Mutating a minibinder against a Natronosalvus DUF7344 protein

An arginine on one of the target's helices marked the binding site, where a serine, a valine and an isoleucine of the starting binder gathered around its side chain. The target was a DUF7344 domain-containing protein from Natronosalvus, possibly a single domain of it, and the binder had 64 residues. All structures and binding outcomes described here were computed rather than measured.

Target sequence: MSRPTLEDEFDPETIDDLQSILSNGYTRGVVDYFHRCTDDVASLDDLADYIVDGQFDCAAESSRDAQIYLHHAGLPKLANVGLLEYDERSNHVRRRDHPVLEASRAFHESTECDENAGVA

Starting binder: MLRELFRMFAEPEPVSEKRFQRFLRRQRRRLKKMPGMSEASIRVILDALRDLYRHYMEKLAAAN

In silico complex, binder last:
Amino acid sequence: MSRPTLEDEFDPETIDDLQSILSNGYTRGVVDYFHRCTDDVASLDDLADYIVDGQFDCAAESSRDAQIYLHHAGLPKLANVGLLEYDERSNHVRRRDHPVLEASRAFHESTECDENAGVA
Amino acid sequence: MLRELFRMFAEPEPVSEKRFQRFLRRQRRRLKKMPGMSEASIRVILDALRDLYRHYMEKLAAAN
């Protein structure tokens, strides 16, 4: 029997989408939000404010700019890869169980957030 | 970066912690050279890579 790998869970398109998410400041900020916050639910407004206040290297100069991008592109992309659910009618977002979010959240809160700990 | 990592995961020989840490150091160096790439952004990216490796290791352990 072949050794199981992550490629059984992620096809090449999903891998490319995850790469795009990490390369984009807006969606990177959403990933960080759910890494650091204990709440499973957030509003579009909350995410946009977090991104604008953070240092995620996005072009947003206002919460409105971030909301527009997240609503039309960012959140749909994140939902498509299974990281979260986005209710476009209520503008509410619920995180999902996902390898990129669950383990990093625990690790991030205990070791990386408190110090500039070197990665080795 | 993710395509390279998943290619490593697909190899018959398991990816050792040492090899993964070398991969991370390479990615960190590349990211630090990118204009406008903040330390916070680099941290998010590297954390996601660590999470994928942890998930990979869990899958390997479950297969035994």

The binder used the first and third of its three helices. Helix 1 lay against target L6, F10, I15, L18 and Q19. Helix 3 ran from that arginine, R28, past target L22 and V100 to the target's N-terminal region. Each candidate was made from, and compared with, the best design at the time, called the parent.

The first candidate carried R54G in helix 3, where the arginine had only grazed target A103, S104 and F107. The mutation was predicted to be neutral, and the parent was kept. G54 made no stable contact, and a few others lapsed, including binder L52 against target V100. The arginine apparently contributed little in this background.

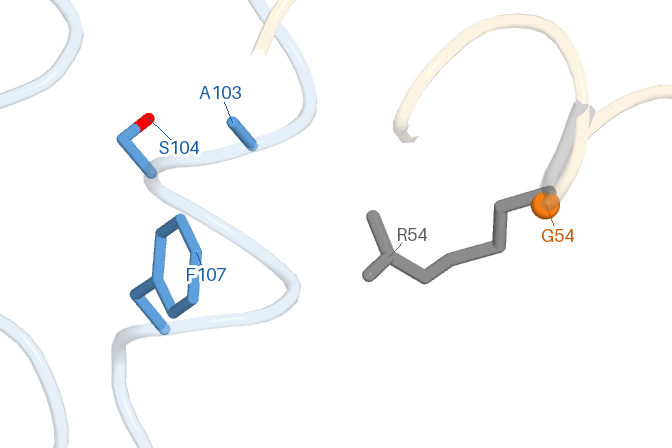
R54G near target A103, S104 and F107, with the old side chain in gray, the new one in orange and target residues in blue. Dashes in these pictures mark polar contacts in a single prediction; the text goes by what most predictions agree on, which may be fewer bonds.

E13K/V44Y changed a loop glutamate that brushed target R3 and a helix 3 valine seated against target R28, V31 and D32. It scored below the parent and was dropped. The complex could not be modelled reliably, so there were no new contacts to read. A tyrosine may have been too large for the valine's place, although the charge reversal could also have mattered.

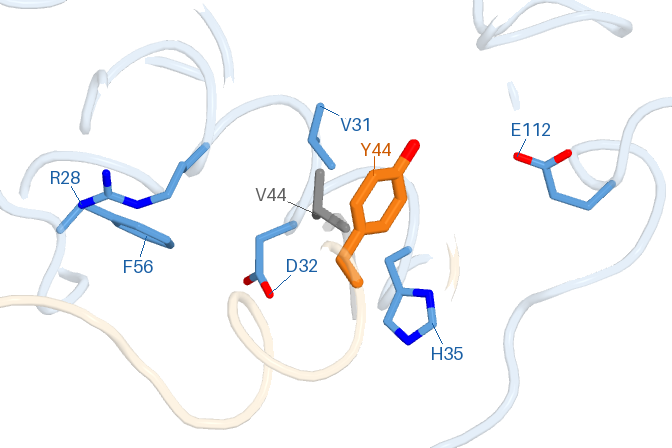
V44Y among target R28, V31, D32, H35 and F56.

D51N replaced a helix 3 aspartate that rested on target V100 and S104 and hydrogen-bonded to both the side chain and backbone of S104. This candidate was predicted to bind far more tightly and became the parent. N51 hydrogen-bonded instead to the backbone of target P99, V100 and E102, and binder A10 reached target E7. Those backbone groups lay where a target helix ended, a place where carbonyl oxygens often lack partners. An asparagine amide can donate hydrogen bonds to them and a charged aspartate cannot, which probably explained so large an effect from a single mutation of nearly unchanged shape.

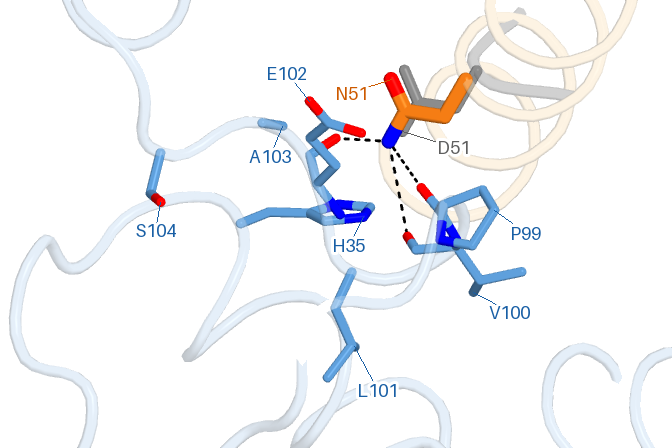
D51N beside target P99, V100, E102 and S104.

In F9H/A63F, the helix 1 phenylalanine had leaned on target L6, and the alanine near the end of helix 3 on target P4. The pair was expected to reduce affinity and was not kept. H9 still met L6, while F63 spread over target S2, R3 and P4. The more polar histidine may have been a poorer partner for leucine, and extra contact with a probably flexible terminus may have been worth little. The two effects could not be separated.

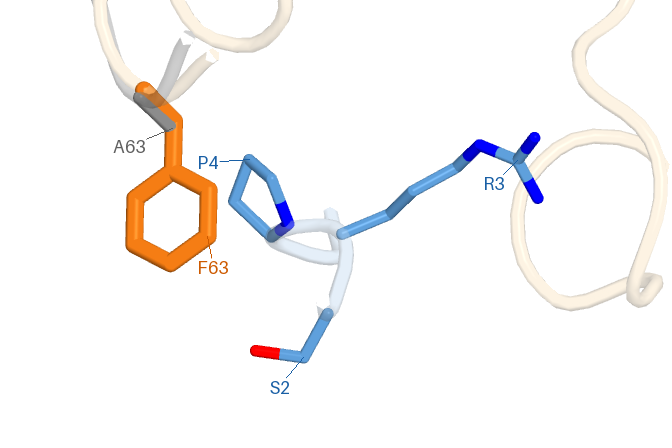
A63F alongside target S2, R3 and P4.

S41D/L49I altered two helix 3 residues. The serine had touched target R28 and hydrogen-bonded to it and to target D57, whereas the leucine had no lasting target contact. The candidate scored above the parent, and both mutations were carried forward. D41 formed a salt bridge with R28, hydrogen-bonded to the backbone of D57 and lay against target F56. Binder M37 also settled onto R28, while I49 remained out of contact. Pairing a carboxylate with the arginine was the likelier source of the gain, though it was never tested alone.

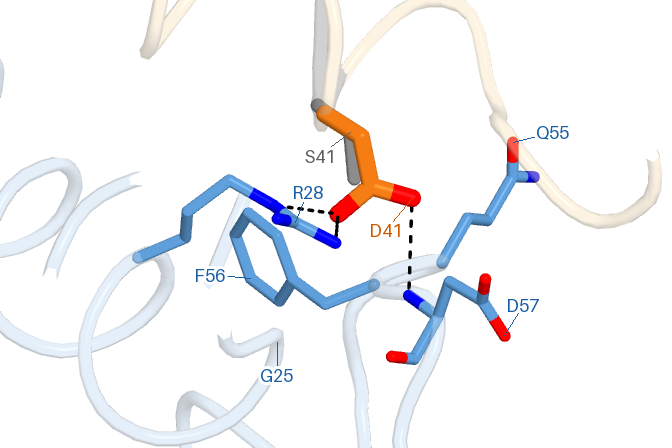
S41D with target R28, Q55, F56 and D57.

E58R reversed the charge of a helix 3 residue that had made no consistent contact with the target. It scored level with the parent and was not adopted. R58 formed a salt bridge with target E102, but binder N51 lost its hydrogen bond to target P99 and binder H55 its packing against target E9. Those losses may have cancelled the gain, or an exposed ion pair may simply have added little.

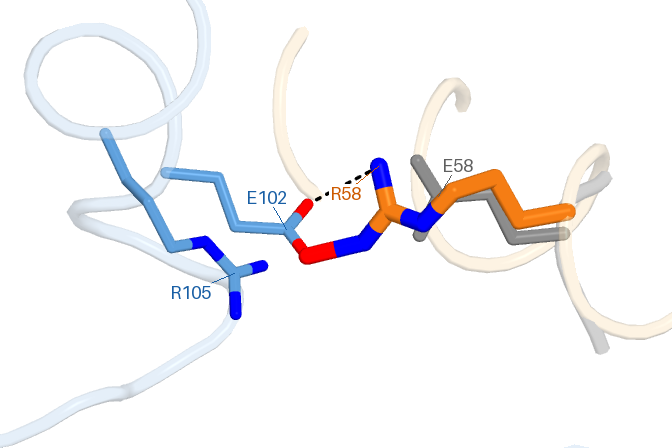
E58R near target E102 and R105.

V44F/H55R replaced the valine lying against target R28, V31 and D32, along with a helix 3 histidine that contacted target L6, E9 and P99 and hydrogen-bonded to E9. The combination was predicted to be strongly deleterious and was discarded. No dependable binding geometry emerged. As with tyrosine, a ring at position 44 might have crowded the interface, but losing the histidine's fit was an equally plausible cause.

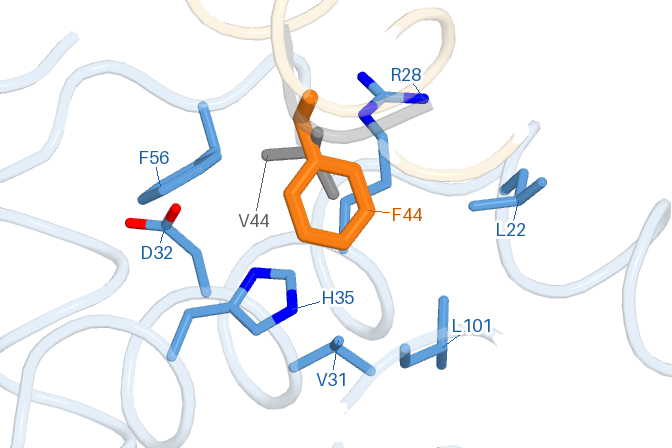
V44F among target L22, R28, V31, D32 and H35.

Q27N/I45V shortened a helix 2 glutamine that did not engage the target and a helix 3 isoleucine that pressed on target R28. These mutations were expected to enhance affinity, and the candidate took over as parent. N27 also stayed clear of the target, V45 only skimmed target L22 and R28, and binder R54 gained a salt bridge with target E102. A smaller residue at 45 may have let helix 3 settle differently, but the contacts did not clearly explain the gain.

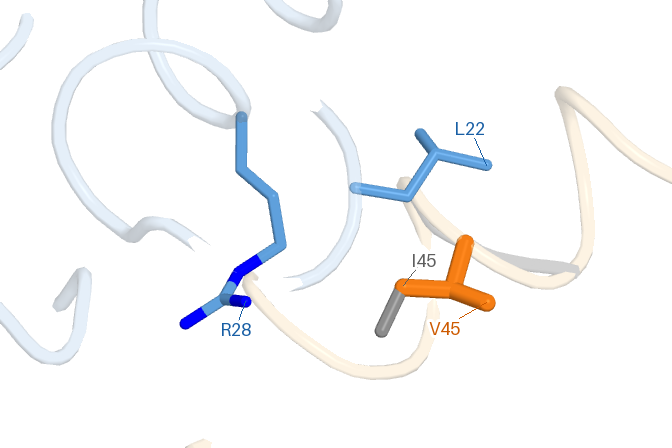
I45V next to target L22 and R28.

L2E/A63W changed both ends of the binder. The helix 1 leucine had nestled against target L18, Q19 and L22, with its backbone hydrogen-bonded to Q19, and the alanine had lain by target P4. The candidate scored far below the parent and was set aside. E2 kept only packing against Q19, and binder R3 lost its salt bridge with target D16, while W63 covered target M1 through P4. A charge beside the target's leucines probably loosened helix 1, although a cost from the tryptophan could not be excluded.

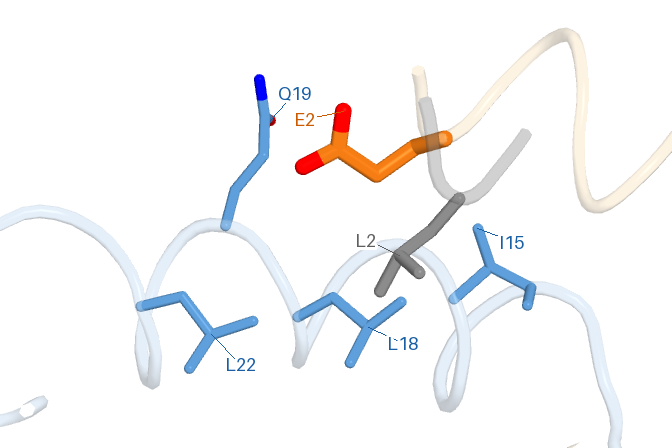
L2E facing target I15, L18, Q19 and L22.

M37F/L52K exchanged a loop methionine resting on target R28 and a helix 3 leucine in contact with target P99 and V100. It was predicted to bind far more weakly, so the parent stood. The binder's placement became uncertain. Burying a lysine against nonpolar residues seemed the likelier problem, but a rigid ring at 37 might also have fitted poorly.

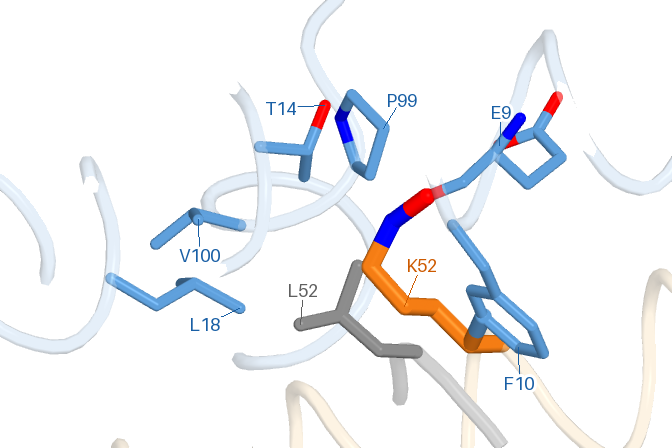
L52K with target F10, L18, P99 and V100.

L2R/R3H replaced neighbors in helix 1: the leucine against target L18, Q19 and L22, and the arginine paired with target D16. The pair was predicted to be deleterious and went no further. The binder shifted, with R2 taking over the D16 salt bridge and hydrogen-bonding to Q19, while H3 found no regular partner. Binder F6 slid off target L6 and I15 toward target P12. Candidates with either charge at position 2 had now lost contact with target L18 and L22, suggesting that this spot suited a nonpolar side chain.

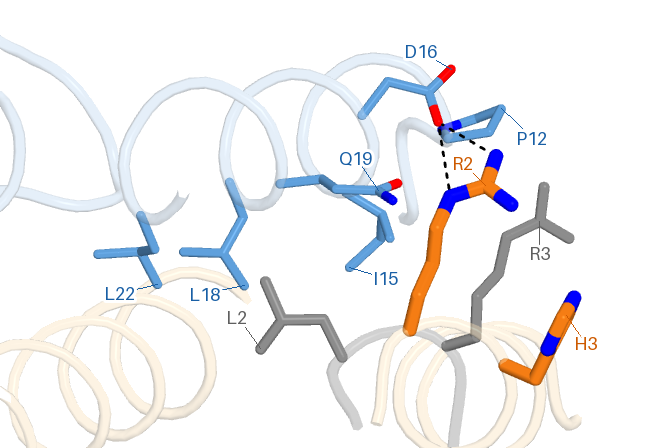
L2R/R3H beside target I15, D16, L18, Q19 and L22.

In F6D/R43Q, the helix 1 phenylalanine had sat among target L6, F10 and I15. The helix 3 arginine had formed a salt bridge with target D32, close to the like charge of target R36. A large reduction in affinity was expected, and the candidate was rejected. It gave no trustworthy model of the complex. An aspartate in a hydrophobic cluster would shed water without finding a charged partner, and removing the salt bridge may have added to that cost.

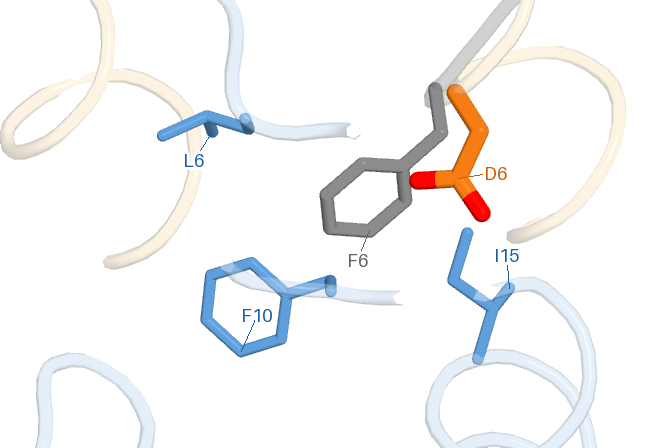
F6D, overlaid on the parent's pose, with target L6, F10 and I15.

A40V/A48V enlarged two helix 3 alanines, the first touching target F56 and the second target L22. This was predicted to be beneficial, and the candidate became the parent. V40 stayed on F56, while V48 spanned target L22 and V100. Binder V45 made firmer contact with L22, although binder L52 drew away from V100. The modest added bulk probably filled spare room against nonpolar surfaces, but neither valine could be credited alone.

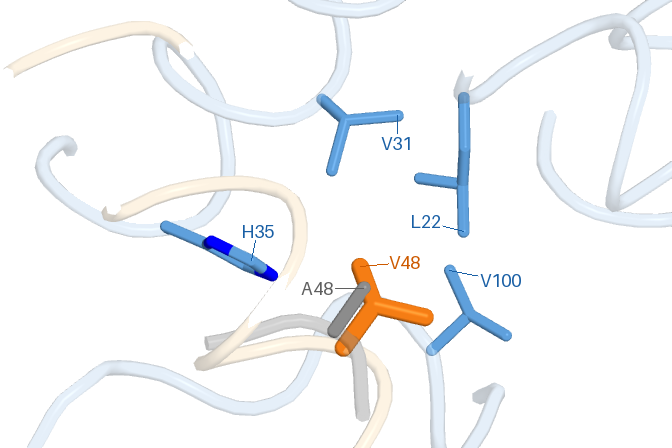
A48V amid target L22, V31, H35 and V100.

V40W/D41Q changed the valine on target F56 and the aspartate that paired with target R28 and bonded to the backbone of target D57. It scored far below the parent and was abandoned. No well-defined binding mode was found. Glutamine is longer than aspartate and lacks the charge for a salt bridge, and the adjacent tryptophan may have been too bulky as well.

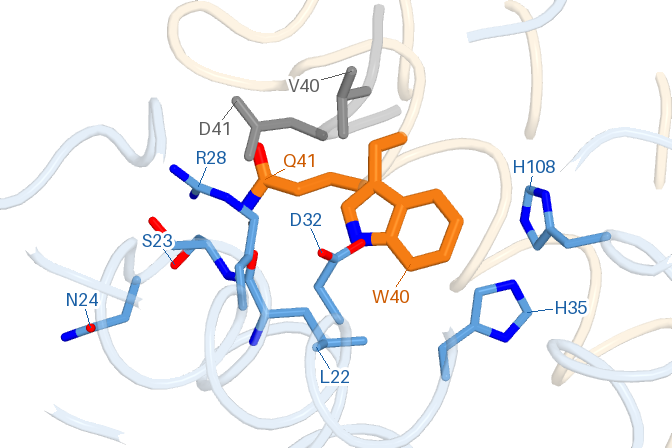
V40W/D41Q with target L22, S23, N24, R28, D32 and H35.

D41L/N51D removed the same partner of target R28 and reverted the asparagine that bonded to the backbone of target P99, V100 and E102. The candidate was predicted to bind much more weakly, and the parent was retained. Its position on the target could not be established. Leucine could not pair with the arginine, nor could aspartate donate to backbone carbonyls, so both polar anchors were probably lost. The earlier D51N result suggested that the reversion alone could account for much of the drop.

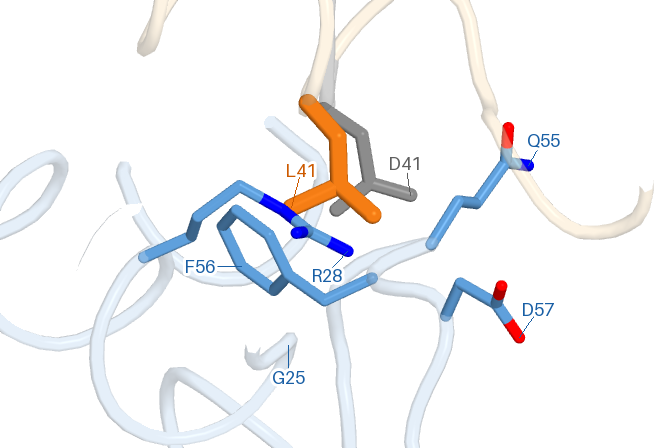
D41L, overlaid on the parent's pose, with target R28, Q55, F56 and D57.

V44I/Y56R mutated the valine against target R28, V31 and D32 and a helix 3 tyrosine lying on target P4 and L6. The mutations were expected to reduce affinity greatly and were not kept. I44 touched target R28, D32 and F56 but no longer V31, and R56 retained only L6. Binder D41 lost its packing against target F56 and D57. Even slight extra bulk at 44 may have disturbed the nearby aspartate, though trading a ring for a charge at 56 could have mattered as much.

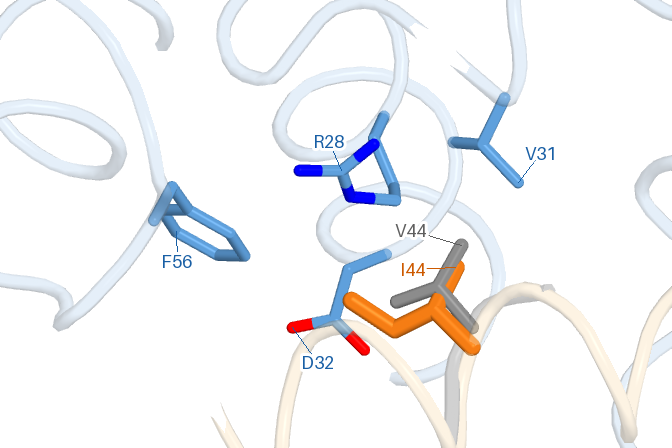
V44I against target R28, V31, D32 and F56.

The best design overall was the one produced by A40V/A48V, which carried Q27N/A40V/S41D/I45V/A48V/L49I/D51N in all. It was predicted to bind far more tightly than the starting binder, and its interface was modelled with confidence.

Final binder: MLRELFRMFAEPEPVSEKRFQRFLRRNRRRLKKMPGMSEVDIRVVLDVIRNLYRHYMEKLAAAN

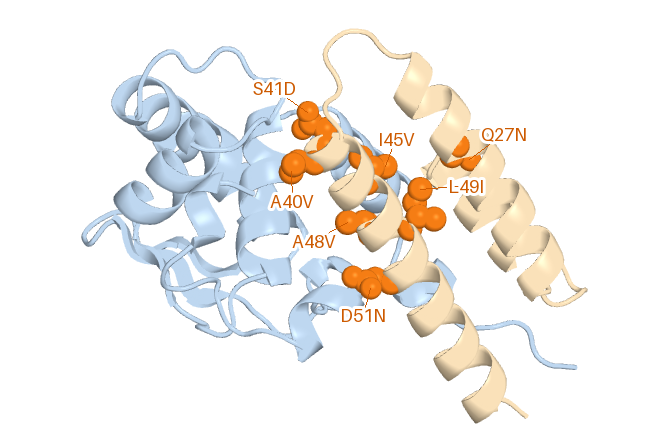
The final complex, with the target in pale blue, the binder in pale orange and side chains that differ from the start as orange spheres.

The predictions favored a binder with two polar anchors on helix 3. The best supported was an asparagine at 51, able to donate hydrogen bonds to the backbone of target P99, V100 and E102. The other was an aspartate at 41, paired with target R28. Around them, compact nonpolar side chains were preferred, with valines at 40, 44, 45 and 48 meeting target F56, V31, L22 and V100. On helix 1, the favored designs kept L2, F6 and F9 against the target's hydrophobic residues and R3 paired with target D16. They also kept binder L52, H55 and Y56 against the surface formed by target P4, L6, E9, F10 and P99.

The predictions argued against charges at the nonpolar contacts of binder positions 2, 6, 52 and 56, against anything larger than valine at 44, and against giving up either anchor, although most of that evidence came from paired mutations. More contact was not enough in itself: a new salt bridge from position 58 brought no predicted gain, and large rings at 63 did not rescue the candidates that carried them.